Substitutions in a minibinder against a viral histone-like protein

A histidine, the only one in the binding site, stands on a helix of the target, a viral histone-like protein. The site also takes in other helices, loops and strands, with many methionines and leucines among them. The binder is a 65-residue design with two helices.

Target sequence: MNKSELVTAMAAHSELTKKDTQAALSSLIKLITKRLSEGDQVQLNGMGTFTLSYHPAKPGRNPRTGEEIMIEGQNKVLFKPAKALKDALADK

Starting binder sequence: MSKRSRLVLAALDMLEEVADLATEELENGEEEDEHLERNAEAAIRIVSSIVADLAEAAKREEENQ

Folding the sequences together gives this model.
Amino acid sequence: MNKSELVTAMAAHSELTKKDTQAALSSLIKLITKRLSEGDQVQLNGMGTFTLSYHPAKPGRNPRTGEEIMIEGQNKVLFKPAKALKDALADK
Amino acid sequence: MSKRSRLVLAALDMLEEVADLATEELENGEEEDEHLERNAEAAIRIVSSIVADLAEAAKREEENQ
Repeated sequence: MNKSELVTAMAAHSELTKKDTQAALSSLIKLITKRLSEGDQVQLNGMGTFTLSYHPAKPGRNPRTGEEIMIEGQNKVLFKPAKALKDALADK
Repeated sequence: MSKRSRLVLAALDMLEEVADLATEELENGEEEDEHLERNAEAAIRIVSSIVADLAEAAKREEENQ
């Protein structure tokens, strides 16, 4: 599922316009980012938890110049589903 | 794969997309927070409702047979 499909599903479910849904989704994303940056996890009760996972810097190469560069380490947000969701998938 | 499993996978796919978008926000976003918690709470309710309704839809289809 991509962002456009997510917005469409949320809008259809909430009876909001796509514009209002995009604004609400943007605020959720910003809150998740802010809370994780503060060292907290963002827990959605019954669904799972958004966590921060760090991928360390590694050496790389600029393909246009040939210069050795450091590919900066980056944080990634991962969603870890709650046991209730995982149990629903395992029962197939 | 059962229909219930497909619906739960769709819900997980939605939540993983939110995580990917949050990763992008870490790299590119600027903080804007005047109504952030209020608006974010609305989005949380929408996402939670979609997940709950997907689970209920699968359950109702089983009961209608």

All structures and binding outcomes here are computed predictions, and none comes from an assay. Each step makes substitutions in the template, meaning the best binder so far.

1. Problem: Is the Ala43 to Glu variant predicted to bind better than the template, worse, or the same? Solution: Far worse. Ala43, on the binder's second helix, rests against target Ala24 and Leu28, whereas the variant cannot be placed with confidence. This apolar spot probably cannot accommodate a larger, charged group. The template stays.

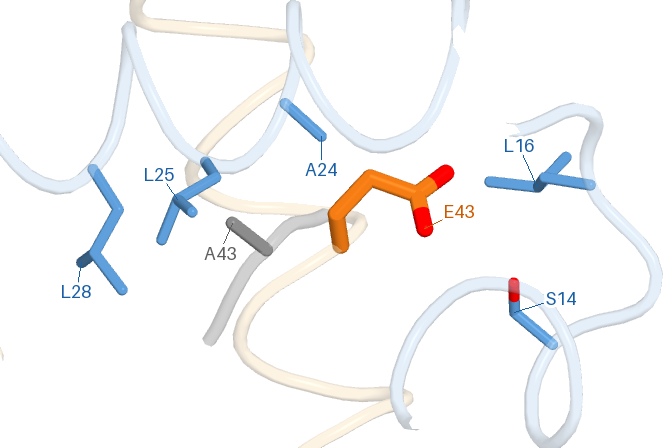
Ala43 to Glu, laid onto the template's pose near target Ala24 and Leu28, with the old side chain gray, the new one orange and target residues blue. The close-ups each come from a single predicted structure, whose polar contacts are dashed; the text follows the consensus of the predictions, so the two can differ.

2. Problem: What is the predicted binding outcome of Ala22 to Ile with Ala40 to Val? Solution: A large reduction. Binder Ala22, on the first helix, touches target Val77 and hydrogen-bonds through its backbone to target Thr33. Binder Ala40, on the second, meets target Ser27 and Leu31. No reliable pose emerges for the variant. Branched side chains may crowd either spot, and both alanines stay.

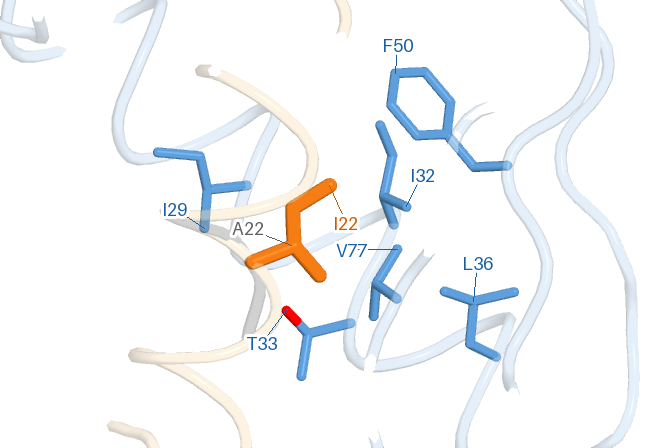
Ala22 to Ile near target Ile29, Thr33 and Val77.

3. Problem: Is Asp53 to Thr expected to let the binder engage the target more strongly? Solution: No, about as strongly. Late in the second helix, either side chain touches and hydrogen-bonds to target His13, suggesting that the negative charge is dispensable. The template keeps Asp53.

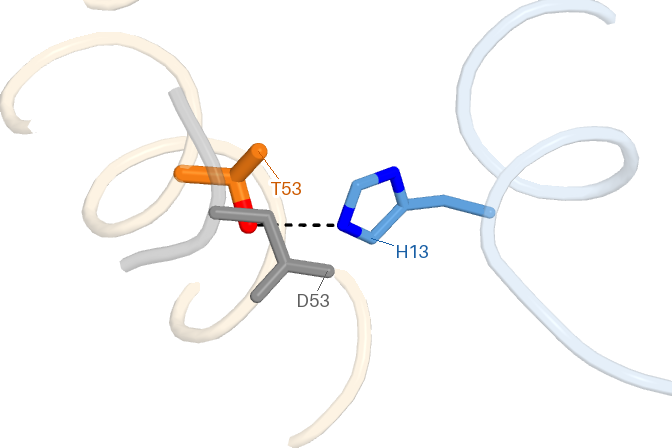
Asp53 to Thr beside target His13.

4. Problem: Does Ala10 to Tyr with Val47 to Leu represent an improvement in predicted binding? Solution: Yes, an improvement. On the first helix, Tyr10 lies against target Met1, which alanine only grazes. On the second, Leu47 keeps valine's contact with target Met10. Fuller apolar packing may outweigh losses elsewhere, including the salt bridge from binder Arg4 to target Asp91, though neither substitution can be credited alone. Both enter the template.

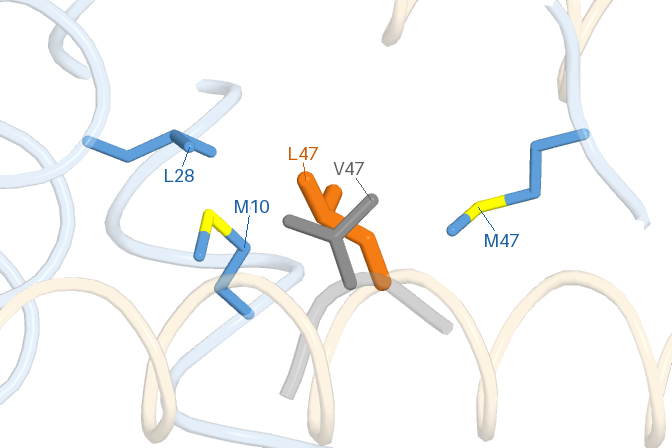
Val47 to Leu among target Met10, Leu28 and Met47.

5. Problem: With Leu12 to Ile and Ala55 to Leu, is modelled binding better, worse, or the same? Solution: Better. Position 12, on the first helix, keeps target Pro81 and trades target Phe79 for Leu85. Leu55, on the second, also reaches target Leu85, where alanine has no lasting contact, and binder Glu16 picks up target Phe79. Covering one target leucine from both helices plausibly helps. Both substitutions carry forward.

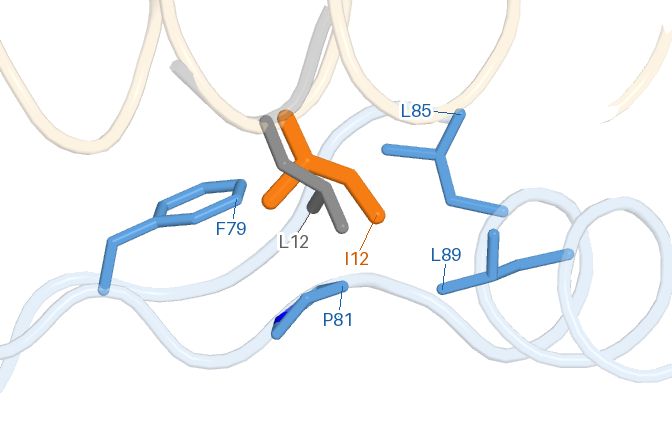
Leu12 to Ile near target Phe79, Pro81 and Leu85.

6. Problem: What happens to predicted binding with Ile12 to Gly and Glu37 to Arg? Solution: A large reduction. Glycine gives up target Pro81 and Leu85, and it generally destabilizes helices. On the second helix, Glu37 only brushes target Leu31, while Arg37 brings a positive charge close to target Arg35. Lost packing and repulsion could both contribute. Neither substitution is kept.

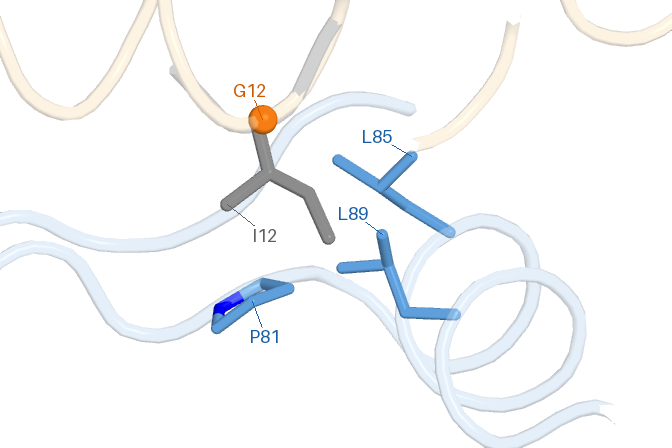
Ile12 to Gly near target Pro81, Leu85 and Leu89.

7. Problem: Is Ile46 to Arg predicted to make the binder engage more strongly? Solution: No, less strongly. Ile46, on the second helix, touches target Met10 and Ser14, but arginine retains only the serine. A compact apolar group probably covers the methionine better than a long charged one. Ile46 stays.

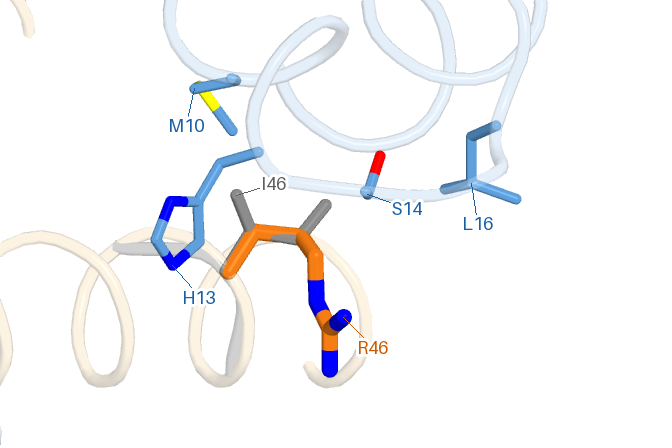
Ile46 to Arg near target Met10, His13 and Ser14.

8. Problem: Does Ile50 to Met improve computed binding? Solution: No; it is neither better nor worse. This second-helix position keeps target Met10 and His13 and adds target Ala9, while binder Asp53 loses its hydrogen bond to the histidine. The gain and loss may cancel. The template is unchanged.

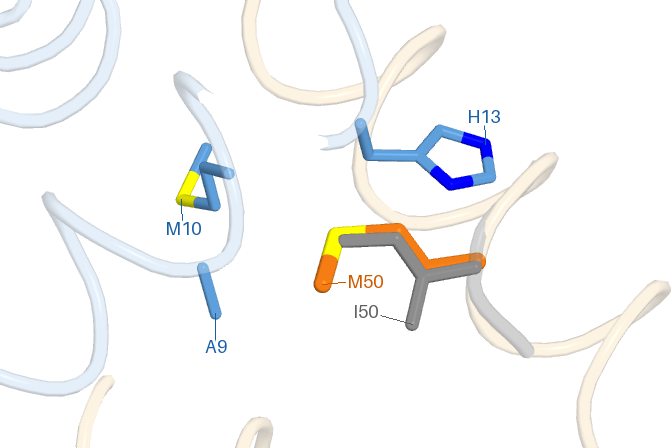
Ile50 to Met beside target Ala9, Met10 and His13.

9. Problem: Is Leu9 to Arg with Glu25 to Asn better, worse, or the same for predicted binding? Solution: About the same. Both sit on the first helix. Arg9 nearly loses leucine's contact with target Leu89, while Asn25 keeps target Ile29 and Thr33 and adds a hydrogen bond to the threonine. The effects may offset each other, or both may be small. Neither substitution is adopted.

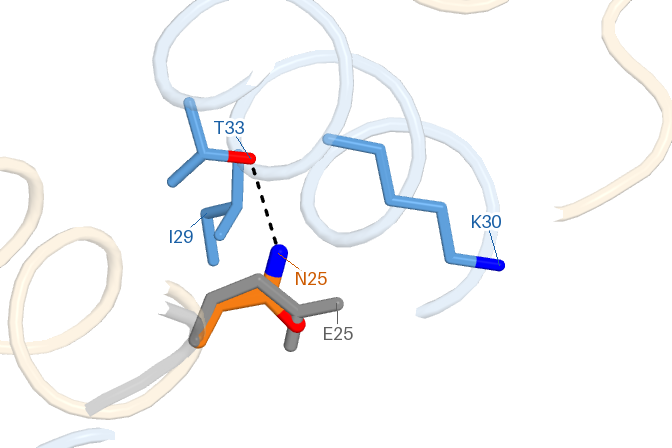
Glu25 to Asn near target Ile29, Lys30 and Thr33.

10. Problem: What is the expected binding outcome of Asp13 to Glu? Solution: No meaningful shift. Asp13, on the first helix, hydrogen-bonds to the backbone of target Met1, which the longer glutamate hardly meets. A bond to a chain terminus, often a mobile region, may be worth little. Asp13 remains.

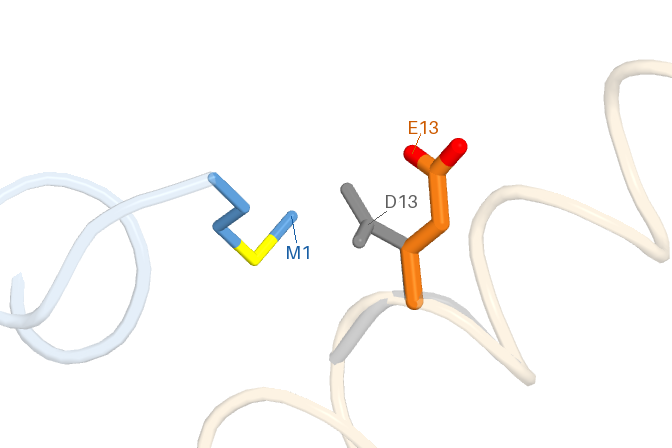
Asp13 to Glu beside target Met1.

11. Problem: Does Glu17 to Gly let the modelled binder engage more strongly? Solution: No, about as strongly. Glu17, midway along the first helix, touches target Met1, Asn2, Lys3 and Leu6 and hydrogen-bonds to the lysine's backbone. Glycine surrenders nearly all of this, although binder Val18 now reaches target Leu6. The contacts do not readily explain so small an effect. Glu17 stays.

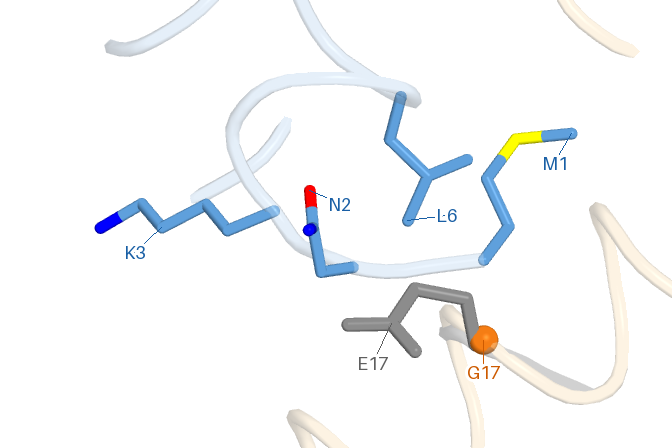
Glu17 to Gly near target Met1, Asn2, Lys3 and Leu6.

12. Problem: Is Ala22 to Gln with Glu25 to Ser an improvement in predicted binding? Solution: No, a large regression. Gln22 keeps target Val77 and extends to target Ile29 and Ile32, while Ser25 almost lets go of target Ile29 and Thr33. Binder Leu26 also loses target Val77. The cost may come from wedging a polar amide among apolar groups, from shortening position 25, or from both. The template stands.

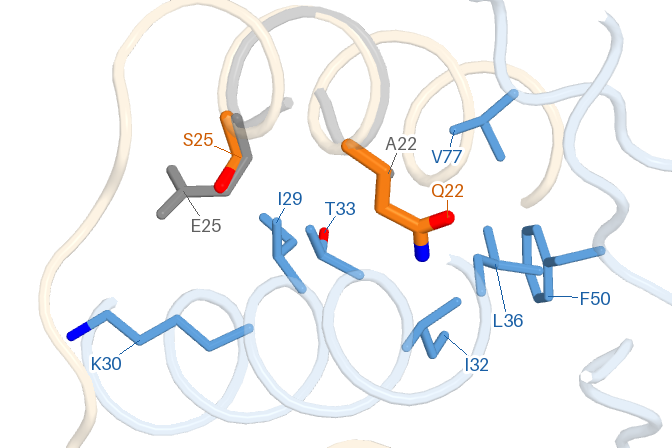
Ala22 to Gln and Glu25 to Ser near target Ile29, Ile32, Thr33 and Val77.

13. Problem: Is the Ser5 to Lys variant expected to bind better, worse, or the same? Solution: Better. Early in the first helix, serine scarcely reaches target Leu89. Lysine lies against that leucine and forms a salt bridge with target Asp91, so its hydrocarbon stem and charged tip each appear to find a suitable partner. Lys5 joins the template.

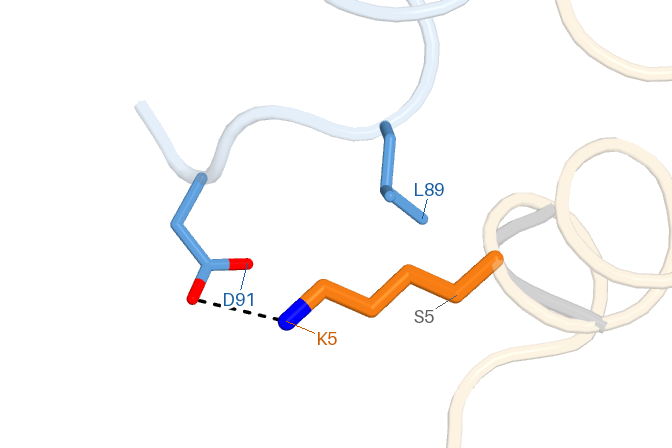
Ser5 to Lys beside target Leu89 and Asp91.

14. Problem: What is the computed binding outcome of Glu25 to His with Ala42 to Ile? Solution: An improvement. His25 retains target Ile29 and Thr33 and adds target Lys30. On the second helix, Ile42 settles against target Ala24, which alanine only skims. Either may help by covering more surface, and both carry forward.

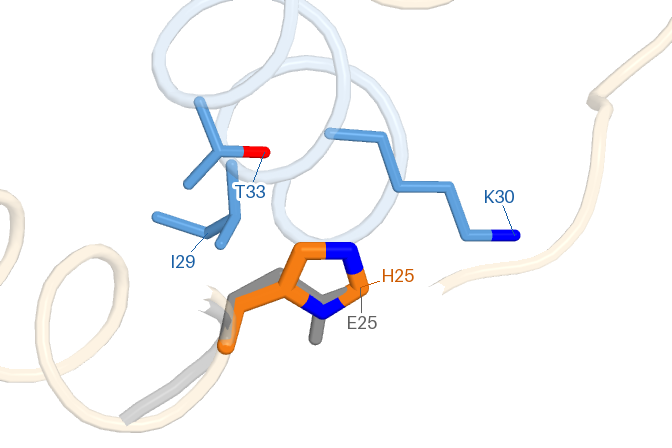
Glu25 to His near target Ile29, Lys30 and Thr33.

15. Problem: Are Ala40 to Leu and Ile44 to Met predicted to make the binder engage more strongly? Solution: No, far less strongly. On the second helix, position 40 keeps target Leu28 and Leu31 but loses target Ser27, and position 44 keeps target Leu44 but loses target Leu28. Binder Leu36 also parts from target Lys30 and Leu31, suggesting that the new side chains displace this stretch of helix. Both are discarded.

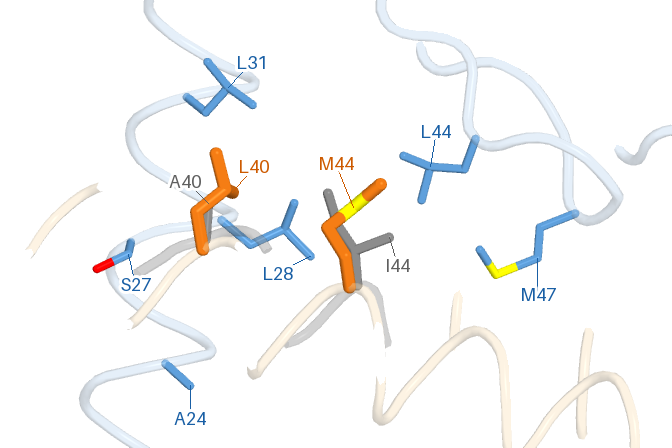
Ala40 to Leu and Ile44 to Met near target Ser27, Leu28, Leu31 and Leu44.

16. Problem: Does Leu36 to Phe with Ile46 to Leu improve modelled binding? Solution: No, it is a regression. Early in the second helix, Phe36 meets target Ser27, Lys30 and Leu31, just as leucine does. Leu46 keeps target Met10 and Ser14 and adds target His13. These contacts do not explain the decline, and the template stays.

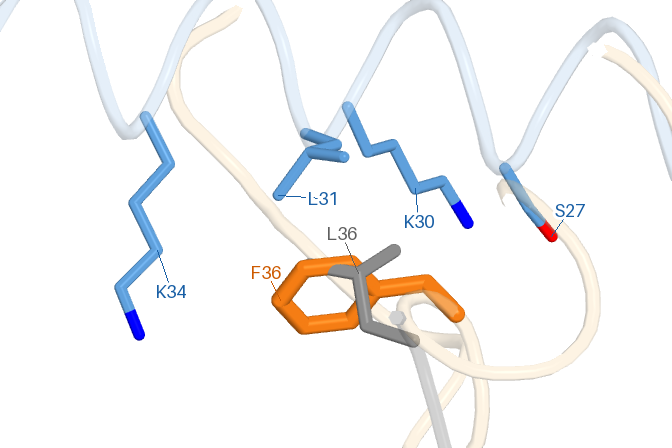
Leu36 to Phe near target Ser27, Lys30, Leu31 and Lys34.

The best design is the template from step 14, which is predicted to bind far better than the start. It carries Lys5, Tyr10, Ile12, His25, Ile42, Leu47 and Leu55.

Final binder sequence: MSKRKRLVLYAIDMLEEVADLATEHLENGEEEDEHLERNAEIAIRILSSIVADLLEAAKREEENQ

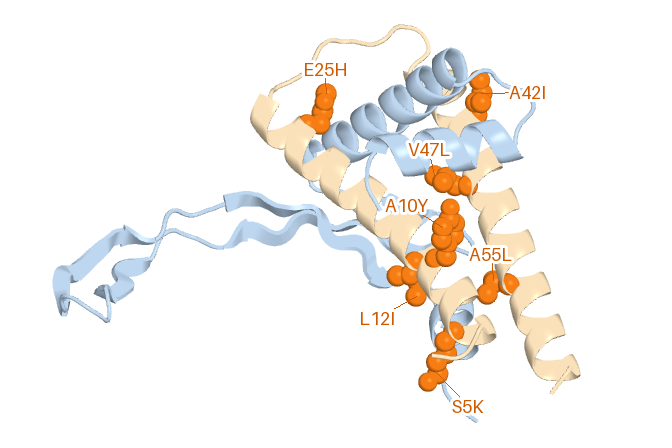
The whole final complex, with the target pale blue, the binder pale orange and side chains that differ from the start as orange spheres.

The predictions favor a broad apolar face across both binder helices. On the first, Val8 and Ile12 cover the region around target Leu85, while Leu15, Val18, Ala19 and Leu26 meet the target's strands. On the second, Ile44 meets target Leu28, Leu55 reaches target Leu85, and Ile46, Leu47 and Ile50 gather around target Met10. Lysine is favored at binder position 5, beside target Leu89 and Asp91. The other adopted side chains, including the rings at 10 and 25, are supported only in pairs. Binder positions 13, 17, 50 and 53 tolerate the replacements tried.

The predictions also favor keeping alanine at binder positions 22, 40 and 43, although only 43 is tested alone. They disfavor glutamate at 43 and arginine at 46, both facing largely apolar surface, and the combination of glycine at 12 with a positive charge beside target Arg35.